The target is an HMA domain-containing protein from Bacteroidota, or possibly one domain of it.

Target sequence: MIEVFRTNIDTVKEAAVMAGKLAEKLPGSRINFDLEDCDRVLRVEAAFVCPEEVRGLLLASGYHCERLD

Starting nanobody, numbered sequentially along the chain: EVQLLESGGGLVQPGGSLRLSCAASGRSISEFNMGWFRQAPGKGREFVATINALVDFPYYGDSVKGRFTISRDNSKNTAYLQMNSLRAEDTAVYYCAALKNRLTVSMGDDDYDYWGQGTQVTVSS

Co-folded model of the target and the binder:
Amino acid sequence: MIEVFRTNIDTVKEAAVMAGKLAEKLPGSRINFDLEDCDRVLRVEAAFVCPEEVRGLLLASGYHCERLD
Amino acid sequence: EVQLLESGGGLVQPGGSLRLSCAASGRSISEFNMGWFRQAPGKGREFVATINALVDFPYYGDSVKGRFTISRDNSKNTAYLQMNSLRAEDTAVYYCAALKNRLTVSMGDDDYDYWGQGTQVTVSS
């Protein structure tokens, strides 16, 4: 299962920090940021992905997160 | 191109400890997310741990969480795996790996771009 999100993460370092936090909180997931995409895309791949949990984790760090269909 | 060389493997009793090192040459480990995998006889490669290139944020496989610690020392261009409370099930060849995309955290061996030759760890009484 792959869920894709638009974010407002601006820098490689911020994305790296957030990827680590997501991997820790969402065990067994593959986390990828693509900052070259105009949507600064976050991809989360796991057996199960709760989009509201992902959004909440980004919000807790001060980032926007919008599920992309 | 980066070359990875594991060291520190050996024979240890159950409950014992070992520290593995992964010395990199050619490029800085700061360019990569570093990881450890292991392969027991007759089994596929199993994810052990990964640590981010830009921040000190480790992630562990369920079978080793709480017992193993991944770390890195950029000044020595070396990654480490501290293995405590070792069990017979930890017997395997341990591989160091490097993932070029620092914005990917992955437990899949097919995402890792560079590999060491491995070091044998044997846990036996």

The structures and binding effects described here, however plausible, are computed and have not been measured.

What does S28T + N52D + P58A, written here as S28->T + N52->D + P58->A, do to the starting binder? Its S28 in CDR1 and P58 in CDR2 have no lasting hold on the target, while N52 in CDR2 grazes target A16. The trio is predicted to diminish binding greatly, so the start remains the running best. The binder docks differently, with D52 against target V12. A charge beside that nonpolar residue may be costly, as may losing proline's rigidity, but the trial cannot separate these effects.

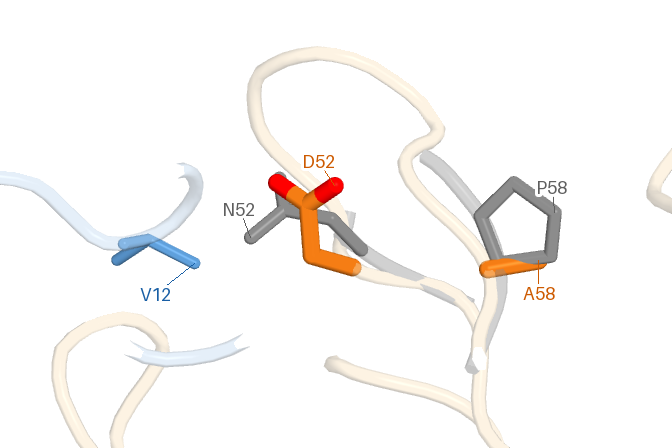
N52->D + P58->A near target V12, with the old binder overlaid on the new pose, old side chains in gray, new ones in orange and target residues in blue. Throughout, dashed lines are the polar contacts of just the one model drawn; the text counts only contacts that most of the models share.

How does Y59->K fare in CDR2, where the tyrosine rests against target A23 and E24? Predicted binding is about unchanged, and Y59 stays. The lysine still meets A23 and hydrogen-bonds to its backbone, but it leaves E24 despite their opposite charges. The gain and the loss may cancel.

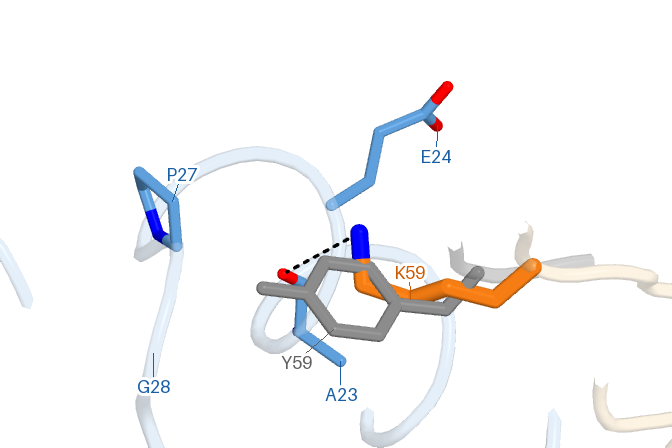
Y59->K with target A23, E24, P27 and G28.

In CDR3, T104 lies against target R30 and hydrogen-bonds to target N32, so what comes of T104->I? It comes out ahead in the prediction and becomes the running best. Isoleucine gives up the hydrogen bond but presses against both residues, while binder L54 shifts off target V12 and A16. Covering this stretch of target strand with a larger nonpolar side chain is probably worth more than the polar link.

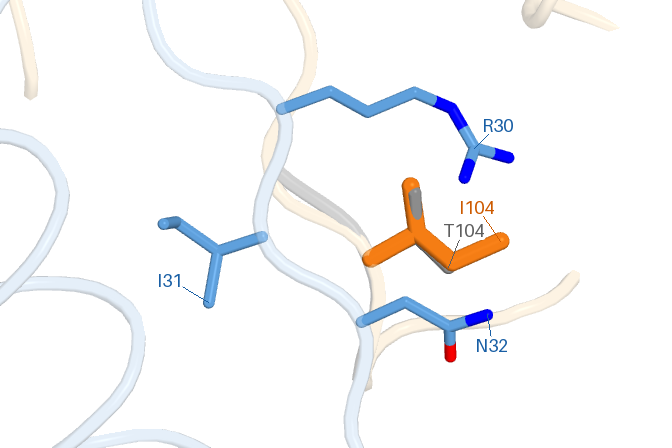
T104->I with target R30, I31 and N32.

What follows from L54->N + F57->N + V105->A? In CDR2, L54 touches target K13, and F57 spans V17, G20, K21 and E24 on the same helix. In CDR3, V105 meets target A19 and A23 and forms a backbone hydrogen bond with I31. The variant falls far behind in the prediction and is dropped. It has no reliable placement on the target, plausibly because so much nonpolar surface disappears at once.

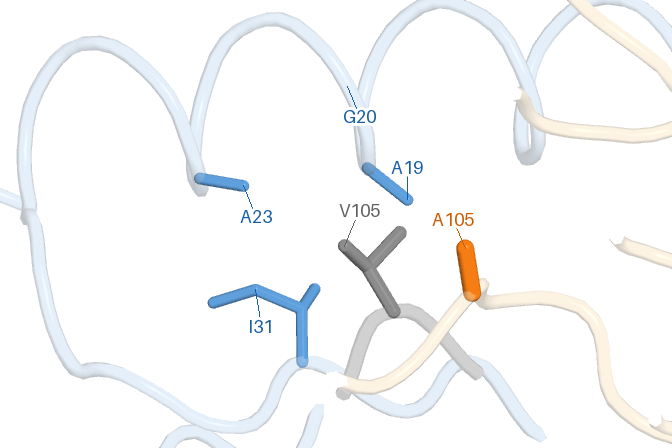
V105->A, overlaid on the earlier design's pose, with target A19, G20, A23 and I31.

And what of I104->L + V105->L + M107->T, all in CDR3? I104 covers target R30 and N32, V105 sits by A19, A23 and I31, and M107 only brushes G28. Together they are predicted to boost binding, and all three enter the running best. Each keeps its partners. Elsewhere, binder N101 gains a hydrogen bond to target N32, L54 regains target V12, and L103 leaves target A15 and A16. Leucine may better fill the space beside the small A19 and A23, though no single mutation can be credited.

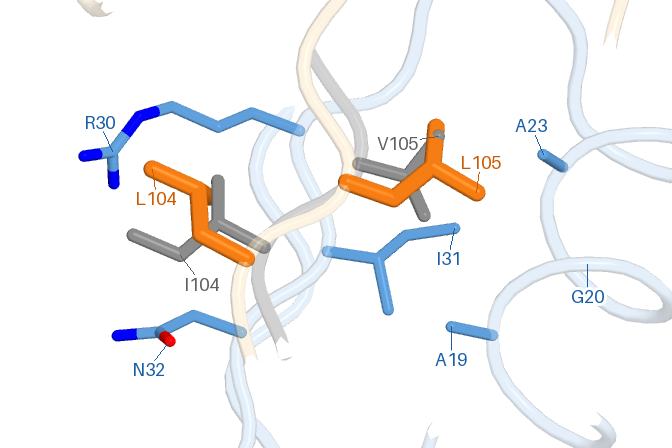
V105->L + I104->L with target A19, A23, R30, I31 and N32.

How does CDR2 respond to N52->D + V55->F + F57->Y? All three face the target helix: N52 at A16, V55 at K13 and A16, and F57 from V17 to E24. This set is predicted to diminish binding sharply and is not kept. No dependable pose emerges, so contacts offer no explanation. Phenylalanine may crowd the helix, and N52->D has now appeared in two poor variants, though never alone.

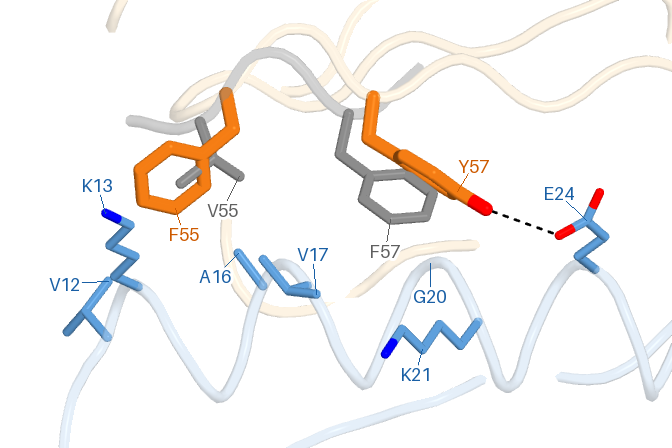
F57->Y + V55->F along the target helix from V12 to E24.

What happens with L104->P + L105->V + D111->Y in CDR3? The leucines cover target R30, N32, A19 and A23, L105 bonds to the backbone of I31, and D111 forms a salt bridge with R30. The combination comes out far behind in the prediction, leaving the running best as it was. Its position on the target is uncertain. Valine served at 105 earlier, so suspicion falls on proline distorting the paired backbone, or on the loss of the charge facing R30.

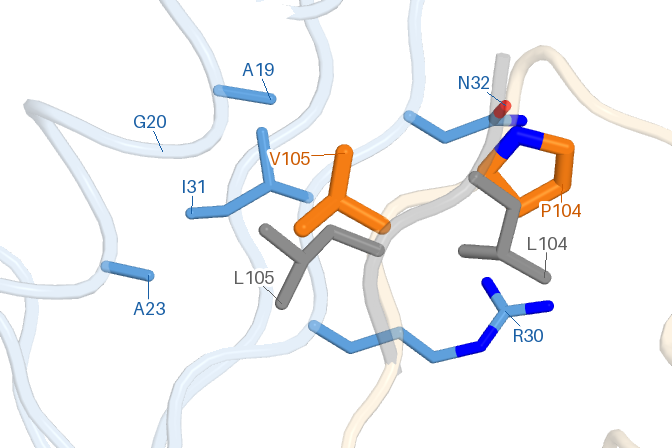
L105->V + L104->P, overlaid on the earlier design's pose, with target A19, A23, R30, I31 and N32.

What does L103->T do on its own? This CDR3 leucine nestles among target V12, F33 and L35, and its backbone hydrogen-bonds to F33. The mutation is predicted to diminish binding greatly, and leucine stays. With threonine, the binder finds no convincing pose. A short, polar side chain probably cannot fill this greasy patch, which suggests that L103 is an anchor.

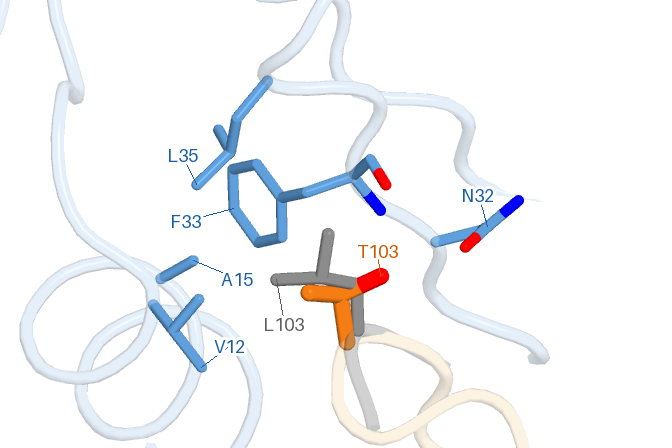
L103->T, overlaid on the earlier design's pose, with target V12, A15, N32, F33 and L35.

Where does L103->N + D111->P lead, changing both that leucine and the aspartate paired with target R30? It lands far behind in the prediction and is set aside. The binder adopts another pose, in which N103 bonds to the backbone of target L35 and lies against L35 and E36, while P111 just reaches target N32. Asparagine is close to leucine in size but polar, so it likely suits the patch poorly, although the lost salt bridge could also matter.

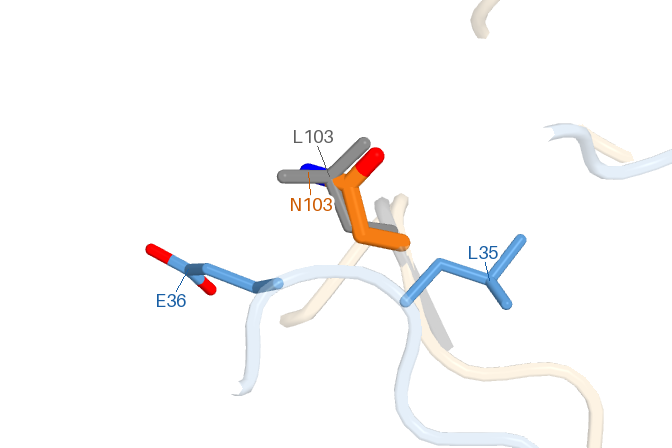
L103->N with target L35 and E36, with the old binder overlaid on the new pose.

What about R102->L + S106->T in CDR3, where R102 has no persistent target contact and S106 skims target R30? The pair is predicted to boost binding and is carried into the running best. L102 now lightly touches target V12, and T106 grazes target S29 and R30. Such faint contacts hardly explain the gain. Perhaps the loop is better held in shape, or benefits from shedding a positive charge.

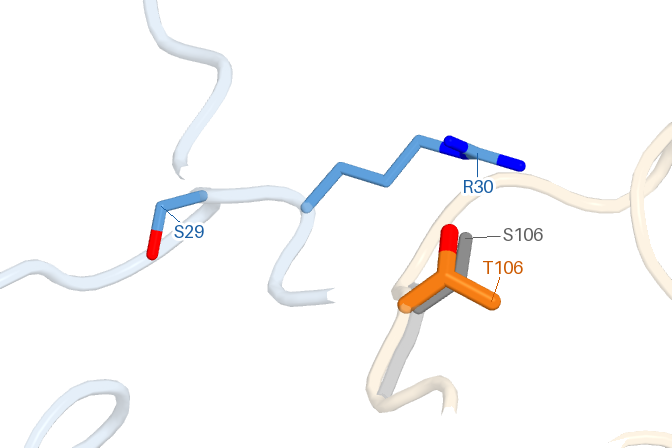
S106->T with target S29 and R30.

How does L103->V + T107->H compare, given that L103 contacts target V12, F33 and L35 and T107 only brushes target G28? It comes out behind in the prediction, and neither mutation is kept. H107 settles against G28 and hydrogen-bonds to its backbone. V103 retains V12 and F33 and adds target A15, but loses L35. The shorter reach at 103 may cost more than the new bond repays.

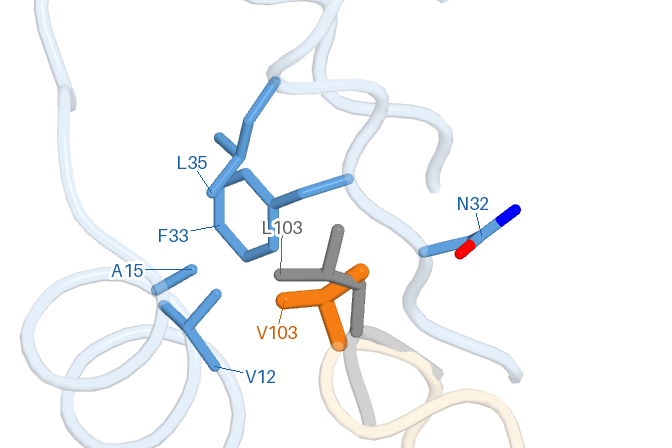
L103->V with target V12, A15, N32, F33 and L35.

What is the effect of F57->Y + N101->D + L105->Y? F57 lies over target G20, K21 and E24, N101 in CDR3 hydrogen-bonds to target N32, and L105 sits by target A19, A23 and I31. These mutations are predicted to diminish binding heavily and are discarded. Both tyrosines keep the old partners, and Y57 even adds a hydrogen bond to E24. However, D101 loses its bond to N32, and binder L104 parts from N32 too. That loosening, or strain from a bulky ring at 105, may be responsible.

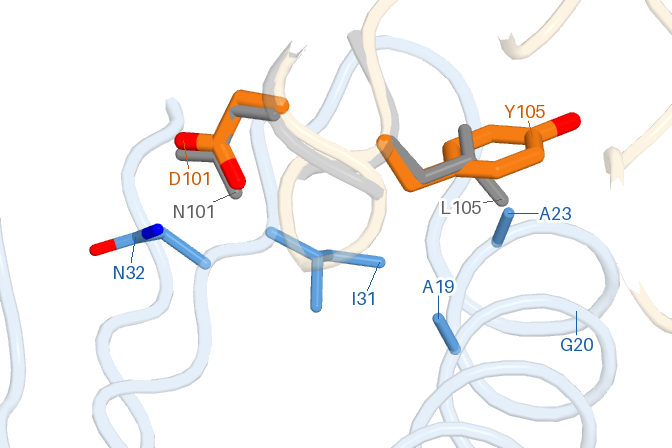
L105->Y + N101->D with target A19, G20, A23, I31 and N32.

What comes of L54->Y + T106->A, when L54 leans on target V12 and K13 and T106 grazes target S29 and R30? The prediction puts the pair behind the running best, which stands. Y54 keeps only V12, and A106 retains only a faint touch on R30. Binder N52 and D111 draw closer to target A16 and R30, respectively, apparently without making up the difference. The ring may fit the helix less well than leucine, or alanine may support the loop less well.

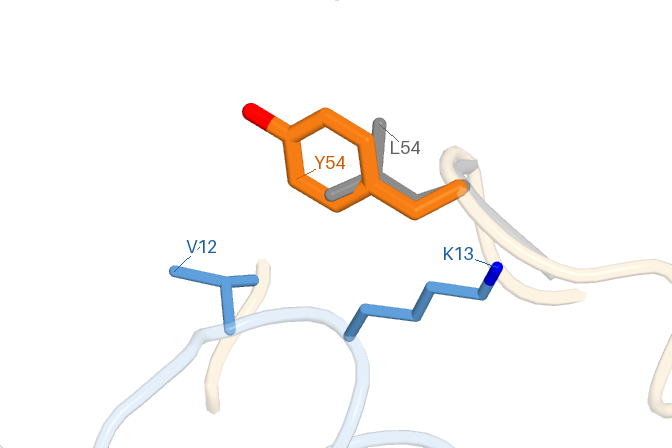
L54->Y with target V12 and K13.

How does the binder take L54->I + L102->T + L103->F? All three leucines reach target V12, L102 only lightly, while L54 also meets K13 and L103 meets F33 and L35. Binding is predicted to diminish greatly, so the leucines remain. F103 keeps the same partners, but I54 loses K13 and T102 loses steady contact. Farther away, binder F57 leaves target K21 and E24, and Y59 loses a hydrogen bond it had been making to the backbone of target G28. The larger ring might lever the binder away, though this trial does not isolate it.

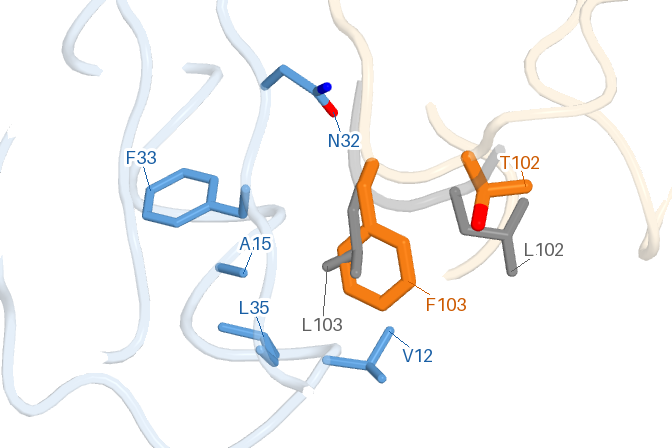
L103->F + L102->T with target V12, A15, N32, F33 and L35.

What results from V55->G + N101->T + L103->V? V55 covers target K13, A16 and V17, N101 bonds to target N32, and L103 occupies the patch around target F33. The variant comes out far behind in the prediction and is not carried on. It cannot be placed on the target with confidence. Valine at 103 still allowed docking earlier, so the added changes at 55 and 101 probably deepen the loss.

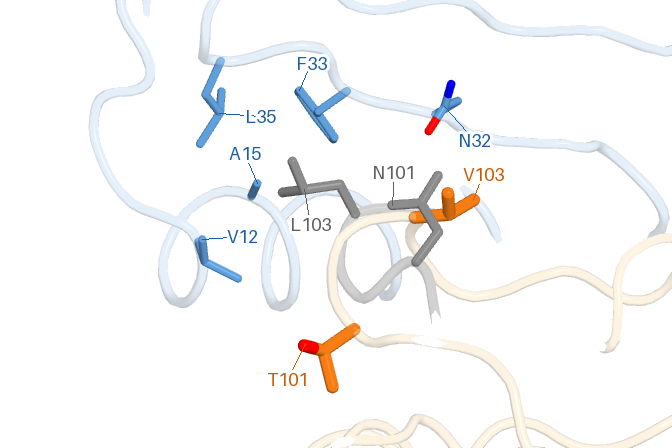
L103->V + N101->T, overlaid on the earlier design's pose, with target V12, A15, N32, F33 and L35.

What does V55->D alone do at that site beside target K13, A16 and V17? It is predicted to diminish binding, and valine stays. The aspartate only skims A16 and V17 and makes no salt bridge with K13. Binder L54 slides from target K13 to A16, and F57 loses target K21. Despite the nearby lysine, this face of the helix seems to prefer a nonpolar partner.

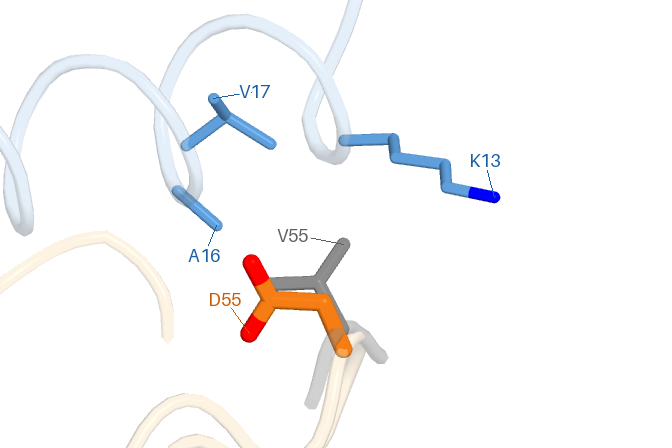
V55->D with target K13, A16 and V17.

And L103->I, which swaps the leucine among target V12, F33 and L35 for its isomer? This comes out behind in the prediction, so L103 is retained. Isoleucine keeps all three partners and the backbone bond, and adds target A15, so the contacts do not account for the drop. Like threonine and valine, it branches right next to the backbone, a shape that may fit this site less comfortably.

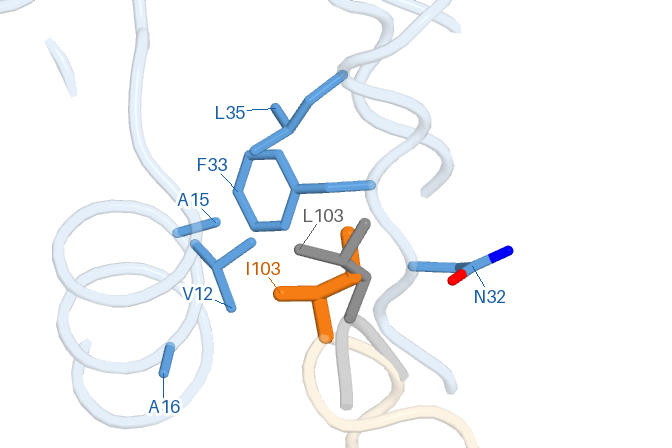
L103->I with target V12, A15, A16, N32, F33 and L35.

The best design overall carries R102->L + T104->L + V105->L + S106->T + M107->T, all in CDR3. It comes out far ahead of the start in the prediction, with a confidently modelled interface.

Final sequence: EVQLLESGGGLVQPGGSLRLSCAASGRSISEFNMGWFRQAPGKGREFVATINALVDFPYYGDSVKGRFTISRDNSKNTAYLQMNSLRAEDTAVYYCAALKNLLLLTTGDDDYDYWGQGTQVTVSS

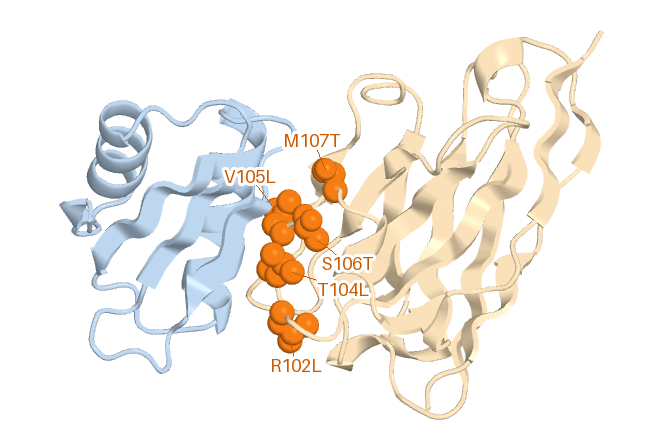
The whole final complex, with the target in pale blue, the binder in pale orange and the side chains that differ from the start as orange spheres.

Against this target, the predictions favor a CDR3 whose backbone pairs with target I31 and F33 while aliphatic side chains cover the surface on either side. Binder position 103 wants leucine against target V12, F33 and L35, as every variant replacing it falls behind. Position 104 favors a nonpolar side chain over target R30 and N32, and leucine serves well at 105 beside target A19 and A23. Binder N101 and D111 supply polar links to target N32 and R30, though neither is tested alone. In CDR2, the favored designs keep nonpolar L54, V55 and F57 along the target helix, while position 59 accepts tyrosine or lysine.

The predictions argue against polar or beta-branched residues at 103 and aspartate at 55. Less certainly, because these come only in combinations, they also disfavor aspartate at 52, proline at 104 and aromatic rings at 54, 55, 103 or 105. An extra hydrogen bond is not enough by itself: on this surface, well-fitted nonpolar contact appears to count for more.